Refining a minibinder against the molybdopterin synthase sulfur carrier subunit

The target is the molybdopterin synthase sulfur carrier subunit from Actinomycetota, or possibly one domain of it: MATLRLFASAREAAGCGSDTFPEKSVGALLDAAIGRYGTPFAEVLPTCRVWLNGEEADRETALQDSDEVAVLPPVSGGL

The starting binder has 92 residues: MSAFLRLVARNLRSRAVRRFIRAMVALIHYLRVEGPKMSEEERRDLLDWLRRLWRHEKRKVYAALGVPPPPELSDEETTREMEEFYRNFKHQ

Predicted structure:
Amino acid sequence: MATLRLFASAREAAGCGSDTFPEKSVGALLDAAIGRYGTPFAEVLPTCRVWLNGEEADRETALQDSDEVAVLPPVSGGL
Amino acid sequence: MSAFLRLVARNLRSRAVRRFIRAMVALIHYLRVEGPKMSEEERRDLLDWLRRLWRHEKRKVYAALGVPPPPELSDEETTREMEEFYRNFKHQ
């Protein structure tokens, strides 16, 4: 299972800092997370960068059991 | 500068090294900008994740360059290495 790491407004929307998912692609994992956490998370996610193992990830990127997917909302602007 | 950071500096033409620099600069920058806005617990979780990622990616760089990796640094030493890295490579 891959691990999802959640920060800032994504963490607040999901109500947890981490979770695990059996899905085998980044896109499938994020879709499952939307189902698990609901609308607040679904609304935050499109603003976020998604990282896998040191690279920003595409939805098609395959996952392995040791992988960590991090969801990083954008840097807060001063405006 | 640590032995690893000297290795990075000597190998800027390597695709593996350039990928490492790009990724780690972006993520350390995120921690530096967003970390102060987080609770202590959340900042610790982000730093813990980033140290795990740093160690993983550092091993990949050693492998790509054909250099045996040294013993793993402590958490405190790893954090200092990440800070030194950012200071030296943030403009690459």
């Amino acid at each position: 299972m891959a691990t999802l790491r959640l920060f800032a407004s994504a963490r607040e929307a999901a109500g947890c800092g981490s979770d695990t998912f059996p899905e085998k692609s980044v896109g499938a994992l994020l879709d499952a997370a939307i189902g698990r956490y609901g609308t607040p998370f679904a609304e935050v996610l499109p603003t976020c960068r998604v990282w896998l193992n040191g690279e920003e990830a595409d939805r098609e990127t395959a996952l392995q059991d040791s992988d960590e997917v991090a969801v990083l909302p954008p840097v807060s602007g001063g405006l | 500068m640590s032995a690893f950071l000297r290795l990075v500096a000597r190998n800027l033409r390597s695709r593996a090294v350039r990928r490492f620099i790009r990724a780690m600069v972006a993520l350390i920058h995120y921690l530096r900008v967003e970390g102060p806005k987080m609770s202590e617990e959340e900042r610790r979780d982000l730093l813990d994740w980033l140290r795990r990622l740093w160690r993983h990616e550092k091993r990949k760089v050693y492998a790509a360059l054909g250099v045996p990796p040294p013993p793993e640094l402590s958490d405190e030493e790893t954090t200092r290495e990440m800070e030194e890295f950012y200071r030296n490579f943030k403009h690459q």

The site spans the target's strand residues Phe7, Trp51, Ala70 and Leu72, together with its charged Arg5, Arg11 and Glu68, a loop from Asn53 to Glu55 and another from Pro73 to Ser76. The binder meets this surface with its second and third helices. Every structure and outcome here is a prediction model's view of the interface, not a laboratory measurement.

Round 1 applies L53F/E57D to the third helix of the starting binder. Leu53 rests against the target's Asn53 and Gly54, and Glu57 against that same glycine. The result is a predicted gain, and this design becomes the current lead. Phe53 touches target Trp51 and Gly54, while Asp57 stays on Gly54. Elsewhere, binder Lys37 picks up a hydrogen bond to target Ser76, and binder His56 meets target Asn53. Aromatic contact with the tryptophan may help, though neither substitution is tested alone.

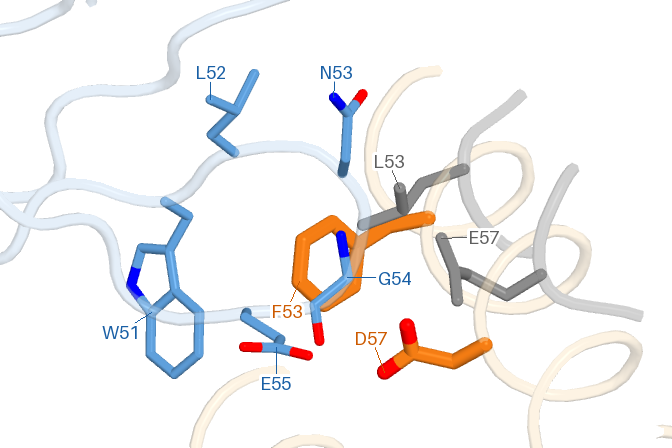
L53F/E57D beside target Trp51, Asn53 and Gly54, with old side chains gray, new ones orange and target residues blue. These views use one predicted model apiece and draw its polar contacts as dashes; the discussion ignores those that don't recur across predictions.

Round 2 tries K37R/E42Q/K60H. Lys37 hydrogen-bonds to target Ser76, Glu42 bonds to the backbone of target Ala8 and touches Arg11, and Lys60 forms a salt bridge with target Glu55. The variant scores below the current lead and is dropped. Arg37 and Gln42 keep the old contacts, but His60 has no steady partner. The cost could come from the lost bridge or from removing negative charge near target Arg11.

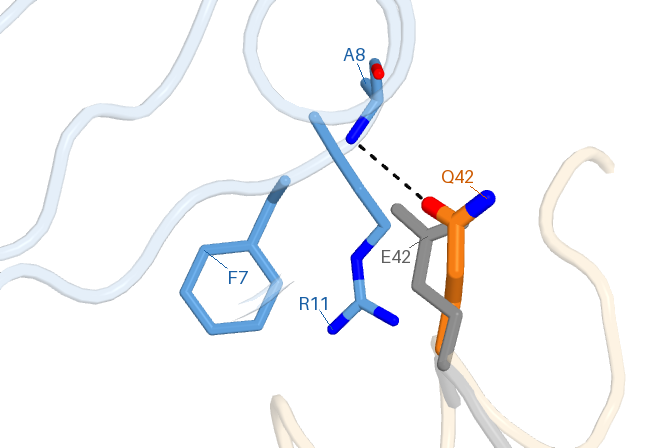
E42Q beside target Phe7, Ala8 and Arg11.

Round 3 combines A26Y/D45W/F53K. Ala26 grazes target Arg49, Asp45 makes a salt bridge with target Arg11, and Phe53 lies against target Trp51 and Gly54. Predicted binding is far weaker, so the lead stands. The binder shifts, with Tyr26 bonding to the target backbone at Leu72 and Pro73, Trp45 meeting target Arg5, Phe7 and Glu68, and Lys53 bonding to the backbone of target Gly54. These contacts apparently cannot replace the Arg11 bridge and the hydrogen bonds that binder Tyr30 and Glu42 lose.

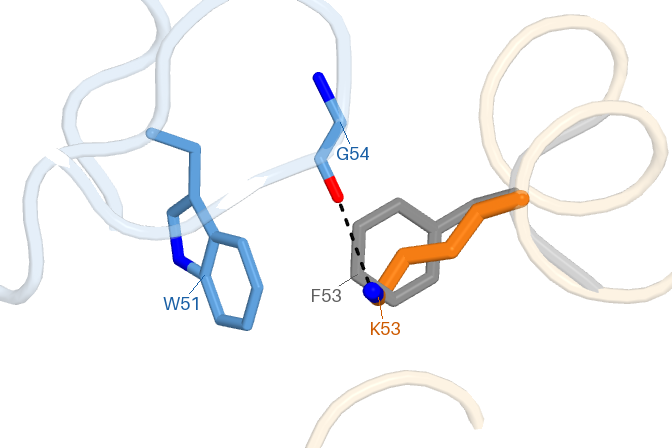
F53K beside target Trp51 and Gly54, with the old binder laid onto the new pose.

Round 4 makes the single substitution L46R, at a leucine that sits against target Phe7. This brings a large predicted loss and is discarded. The model cannot place the binder with confidence, so no new contacts can be read. A long, charged side chain probably suits this aromatic patch poorly, since burying a charge means stripping away its water.

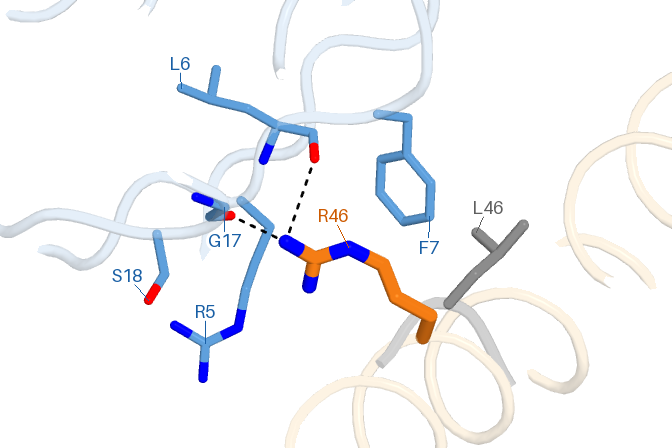
L46R near target Arg5, Leu6 and Phe7.

Round 5 tests R52H. Arg52 forms a salt bridge with target Glu68 while lying close to the like charge of target Arg5. The variant scores far below the current lead, and arginine stays. His52 only brushes Glu68, although binder Trp49 gains contact with target Arg5. Histidine is shorter and mostly neutral, so the missing bridge is the likely cause.

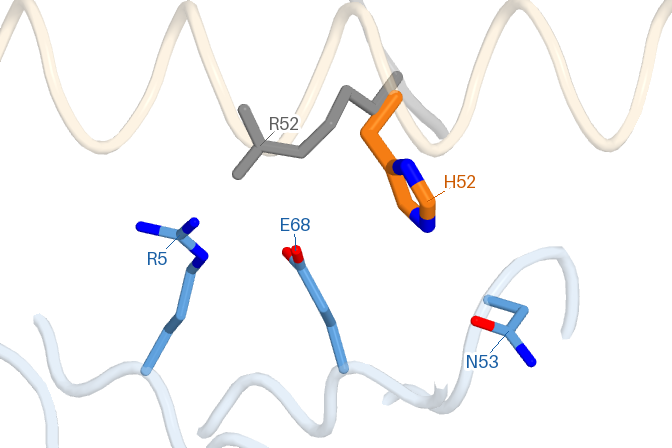
R52H beside target Arg5, Asn53 and Glu68.

Round 6 introduces L27F/H56N. Leu27 leans on target Trp51, while His56 touches target Asn53 and bonds to its backbone. The pair is predicted to bind far worse and is set aside. Phe27 reaches target Leu72 as well as Trp51, Asn56 makes no lasting contact, and binder Ala23 and Asp57 lose their packing against the target. Crowding by the larger ring, loss of the histidine's contacts, or both could be responsible.

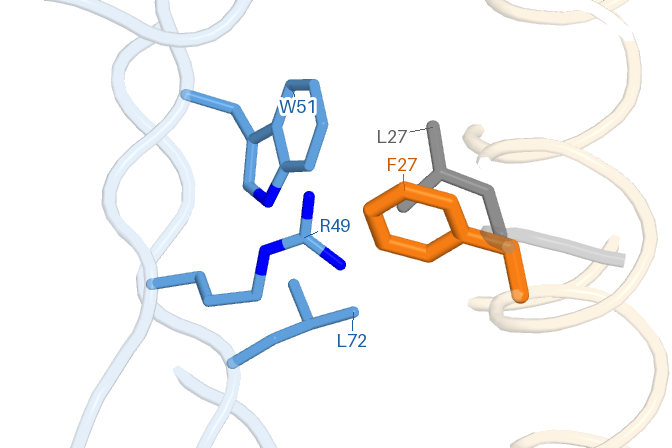
L27F beside target Arg49, Trp51 and Leu72.

Round 7 makes R52K/F53T/K60N. Arg52 and Lys60 pair with target Glu68 and Glu55 respectively, and Phe53 covers target Trp51 and Gly54. Predicted binding is about the same, and the lead is retained. Lys52 preserves the Glu68 bridge, Thr53 touches target Asn53, and Asn60 has no stable contact. Unless the effects offset one another, lysine can serve at position 52, and neither the ring at 53 nor the bridge from 60 is essential.

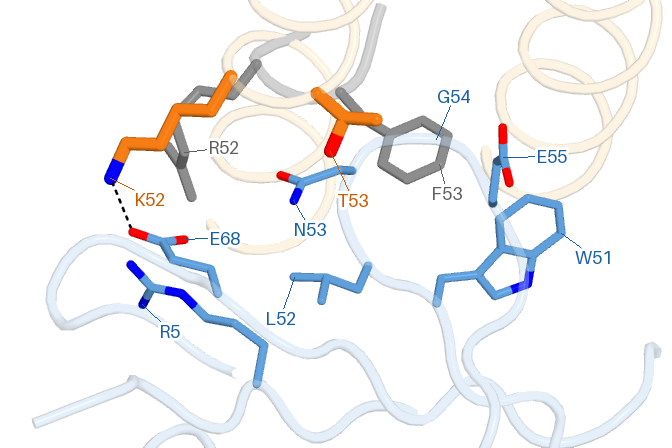
F53T and R52K beside target Arg5, Trp51, Asn53 and Glu68.

Round 8 tests D45L, replacing the aspartate paired with target Arg11. By the model, this design is far less likely to bind, and it is dropped. Leu45 only skims target Phe7 and Arg11, and binder Glu34 loses a hydrogen bond to target Ser76. Such scant hydrophobic contact seems a poor exchange for a charge pair.

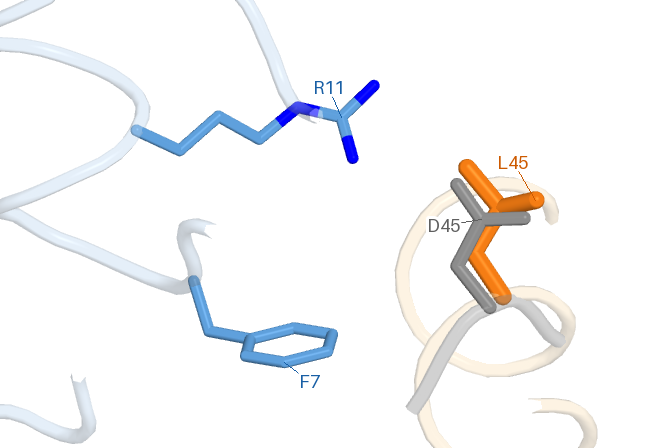
D45L beside target Phe7 and Arg11.

Round 9 tries L27I/F53Y. Both old residues touch target Trp51, and Phe53 also meets target Gly54. A large predicted loss leaves the lead unchanged. Ile27 stays on Trp51, but Tyr53 leaves it and bonds to the target backbone at Asn53 and Glu68. Binder Ala23 and Asp57 lose their packing, as in round 6. That recurrence suggests the shape of Leu27 matters, though the tyrosine could also be at fault.

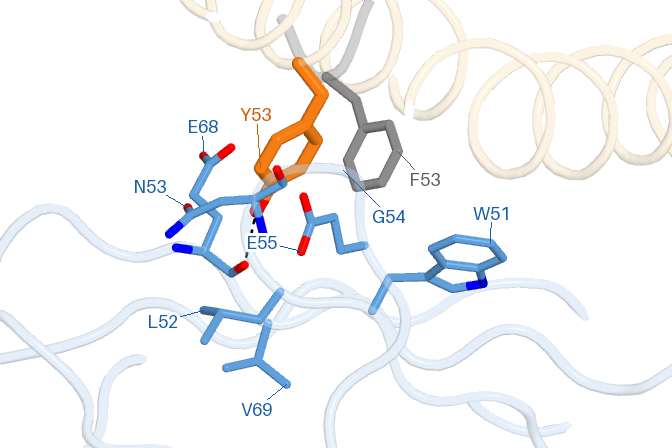
F53Y beside target Trp51, Leu52, Asn53, Gly54 and Glu68.

Round 10 applies K37R/R52Q, changing the lysine bonded to target Ser76 and the arginine paired with target Glu68. Predicted binding is much weaker, and neither substitution is kept. Arg37 maintains the Ser76 bond, whereas Gln52 hardly reaches target Arg5 or Glu68. Alongside rounds 5 and 7, this points to a need for positive charge at binder position 52.

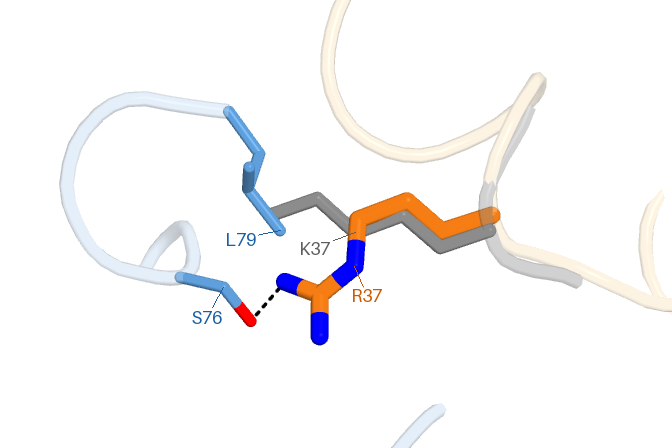
K37R beside target Ser76 and Leu79.

Round 11 combines Y30F/V33Y/L46A. Tyr30 lies across target Leu72, Pro73 and Val75 and bonds to the Pro73 backbone; Val33 touches target Val75, and Leu46 target Phe7. The variant scores far below the current lead and is discarded. Phe30 contacts target Phe7, Leu72 and Pro73 but has no hydroxyl for the bond. Tyr33 and Ala46 keep the old partners, while binder Trp49 trades target Trp51 for Phe7. The missing hydroxyl and the smaller side chain at 46 are both plausible causes.

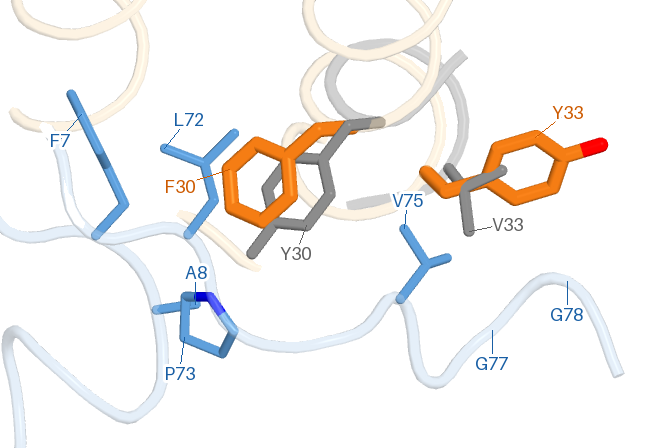
Y30F and V33Y beside target Phe7, Leu72, Pro73 and Val75.

Round 12 makes D45N, again replacing the partner of target Arg11. The design is predicted to bind far worse, so aspartate stays. Asn45 finds no steady contact, and binder His56 loses its packing against target Asn53. Because asparagine is nearly the same size as aspartate, this is good evidence that the charge is what matters.

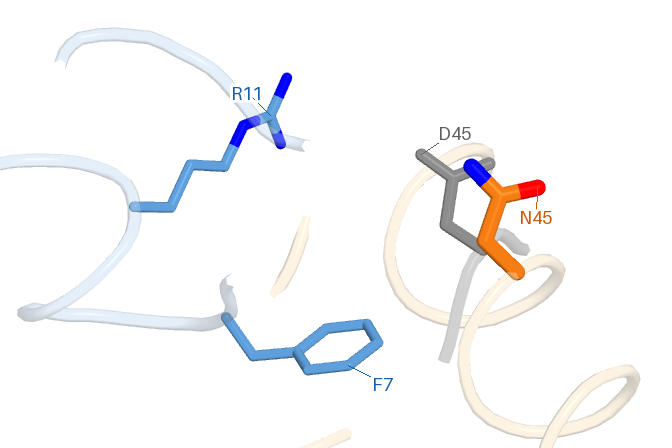
D45N beside target Phe7 and Arg11.

Round 13 tests A23N in the second helix, where the alanine touches target Trp51. Predicted binding is stronger, and the variant becomes the current lead. Asn23 keeps that contact and adds hydrogen bonds to target Glu55 and the backbone of Gly54. The gain probably comes from an amide that reaches the polar loop without giving up the tryptophan.

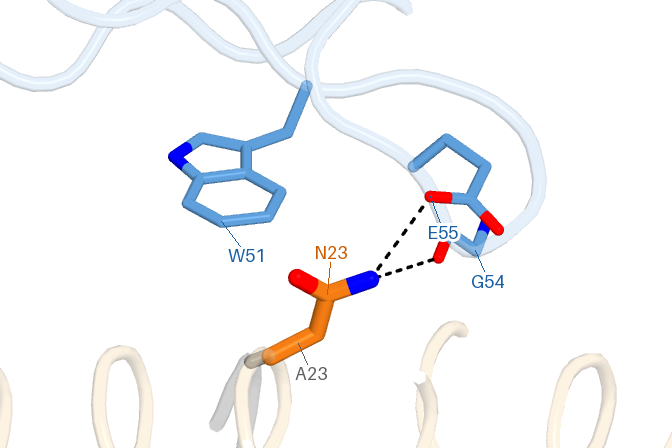
A23N beside target Trp51, Gly54 and Glu55.

Round 14 introduces E34V/F53V/D57Q. In the current lead, Glu34 touches target Val75 and bonds to Ser76, Phe53 meets target Trp51, Leu52 and Gly54, and Asp57 bonds to the target backbone at Gly54. The combination scores above the lead and replaces it. Val34 only grazes Val75, Val53 sits against target Asn53 and Gly54, and Gln57 bonds to target Glu55 and the Asn53 backbone. Binder Trp49 gains target Arg5 and Phe7, and binder Leu27 gains target Gly54, while binder Arg19 loses its bridge to Glu55 and binder Asn23 its bond to Gly54. A smaller residue at 53 may let the helices settle more snugly, but no single substitution can be credited.

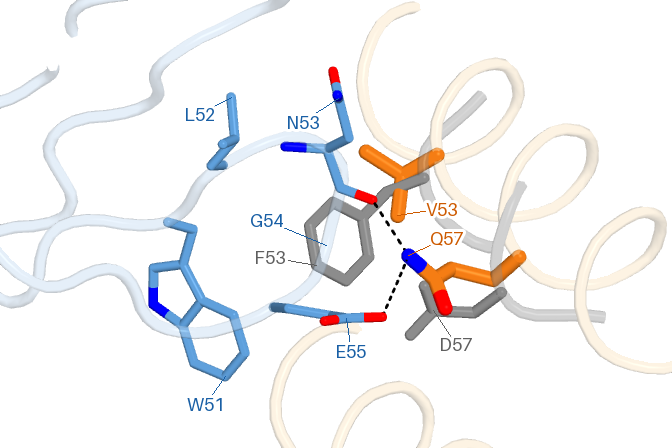
F53V and D57Q beside target Trp51, Asn53, Gly54 and Glu55.

Round 15 tries A26K/H56L. Ala26 now lightly brushes target Trp51, and His56 rests on target Asn53. The prediction is essentially unchanged, so the lead holds. Lys26 contacts Trp51 and forms a salt bridge with target Glu56, but approaches the like charge of target Arg49. Leu56 keeps the histidine's partner, while binder Trp49 and Arg52 lose some packing. The gains and costs may simply cancel.

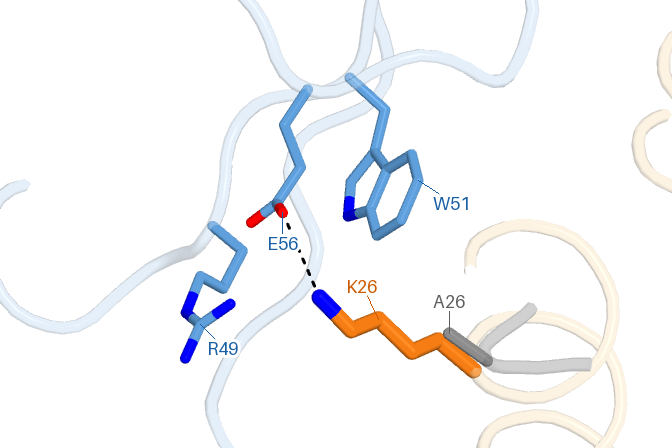
A26K beside target Arg49, Trp51 and Glu56.

Round 16 makes Y30W/E42T. Tyr30 touches target Leu72 and bonds to the Pro73 backbone, while Glu42 touches target Arg11 and bonds to the Ala8 backbone. The outcome is a predicted loss, and the pair is dropped. Trp30 keeps the Pro73 bond and spreads onto target Phe7 and Val75. Thr42 still meets Arg11 but lacks both the Ala8 bond and the negative charge, which may outweigh the tryptophan's broader contact.

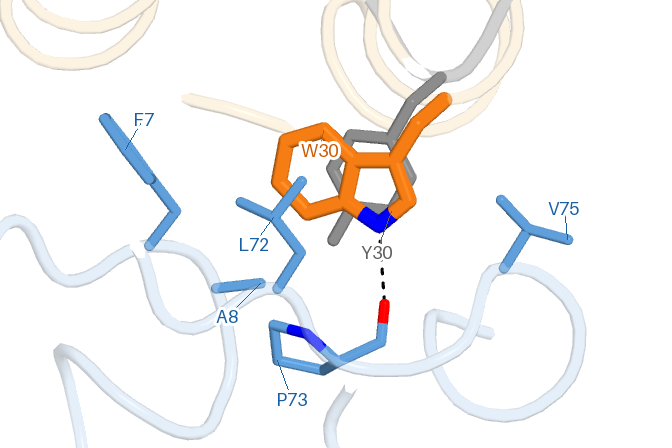
Y30W beside target Phe7, Leu72, Pro73 and Val75.

The best design overall is the lead from round 14. It differs from the start by A23N/E34V/L53V/E57Q, has a confidently modelled interface and is predicted to bind far better. Its sequence is: MSAFLRLVARNLRSRAVRRFIRNMVALIHYLRVVGPKMSEEERRDLLDWLRRVWRHQKRKVYAALGVPPPPELSDEETTREMEEFYRNFKHQ

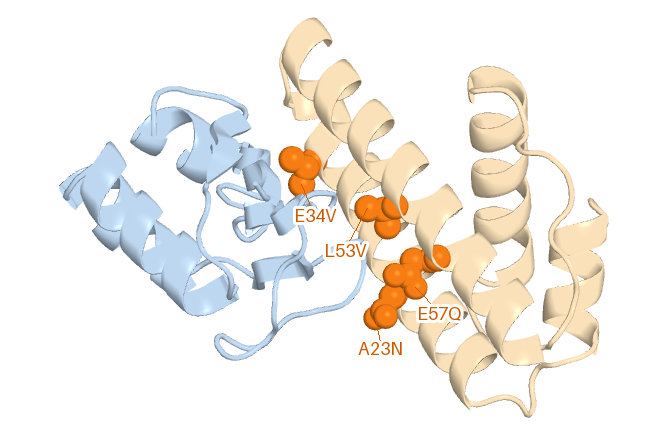
The whole final complex, with the target pale blue, the binder pale orange and side chains that differ from the start as orange spheres.

Against this target, the predictions most clearly favor two salt bridges from the third helix: aspartate at binder position 45 for target Arg11, and arginine, or probably lysine, at 52 for target Glu68. They also favor a hydrophobic center, with binder Leu46 on target Phe7, binder Leu27 on target Trp51, and binder Trp49, never varied, across the target's strands. Binder Tyr30 and Glu42 appear worth keeping for their bonds to the target backbone, though each changes only alongside other substitutions.

Near the target's Asn53 to Glu55 loop, the predictions favor asparagine at binder position 23 and, as part of a combination, a compact valine at 53 and a hydrogen-bonding glutamine at 57. They argue against removing the charge at 45 or 52 or placing arginine at 46 and, less firmly, against reshaping Leu27 or putting lysine or tyrosine at 53.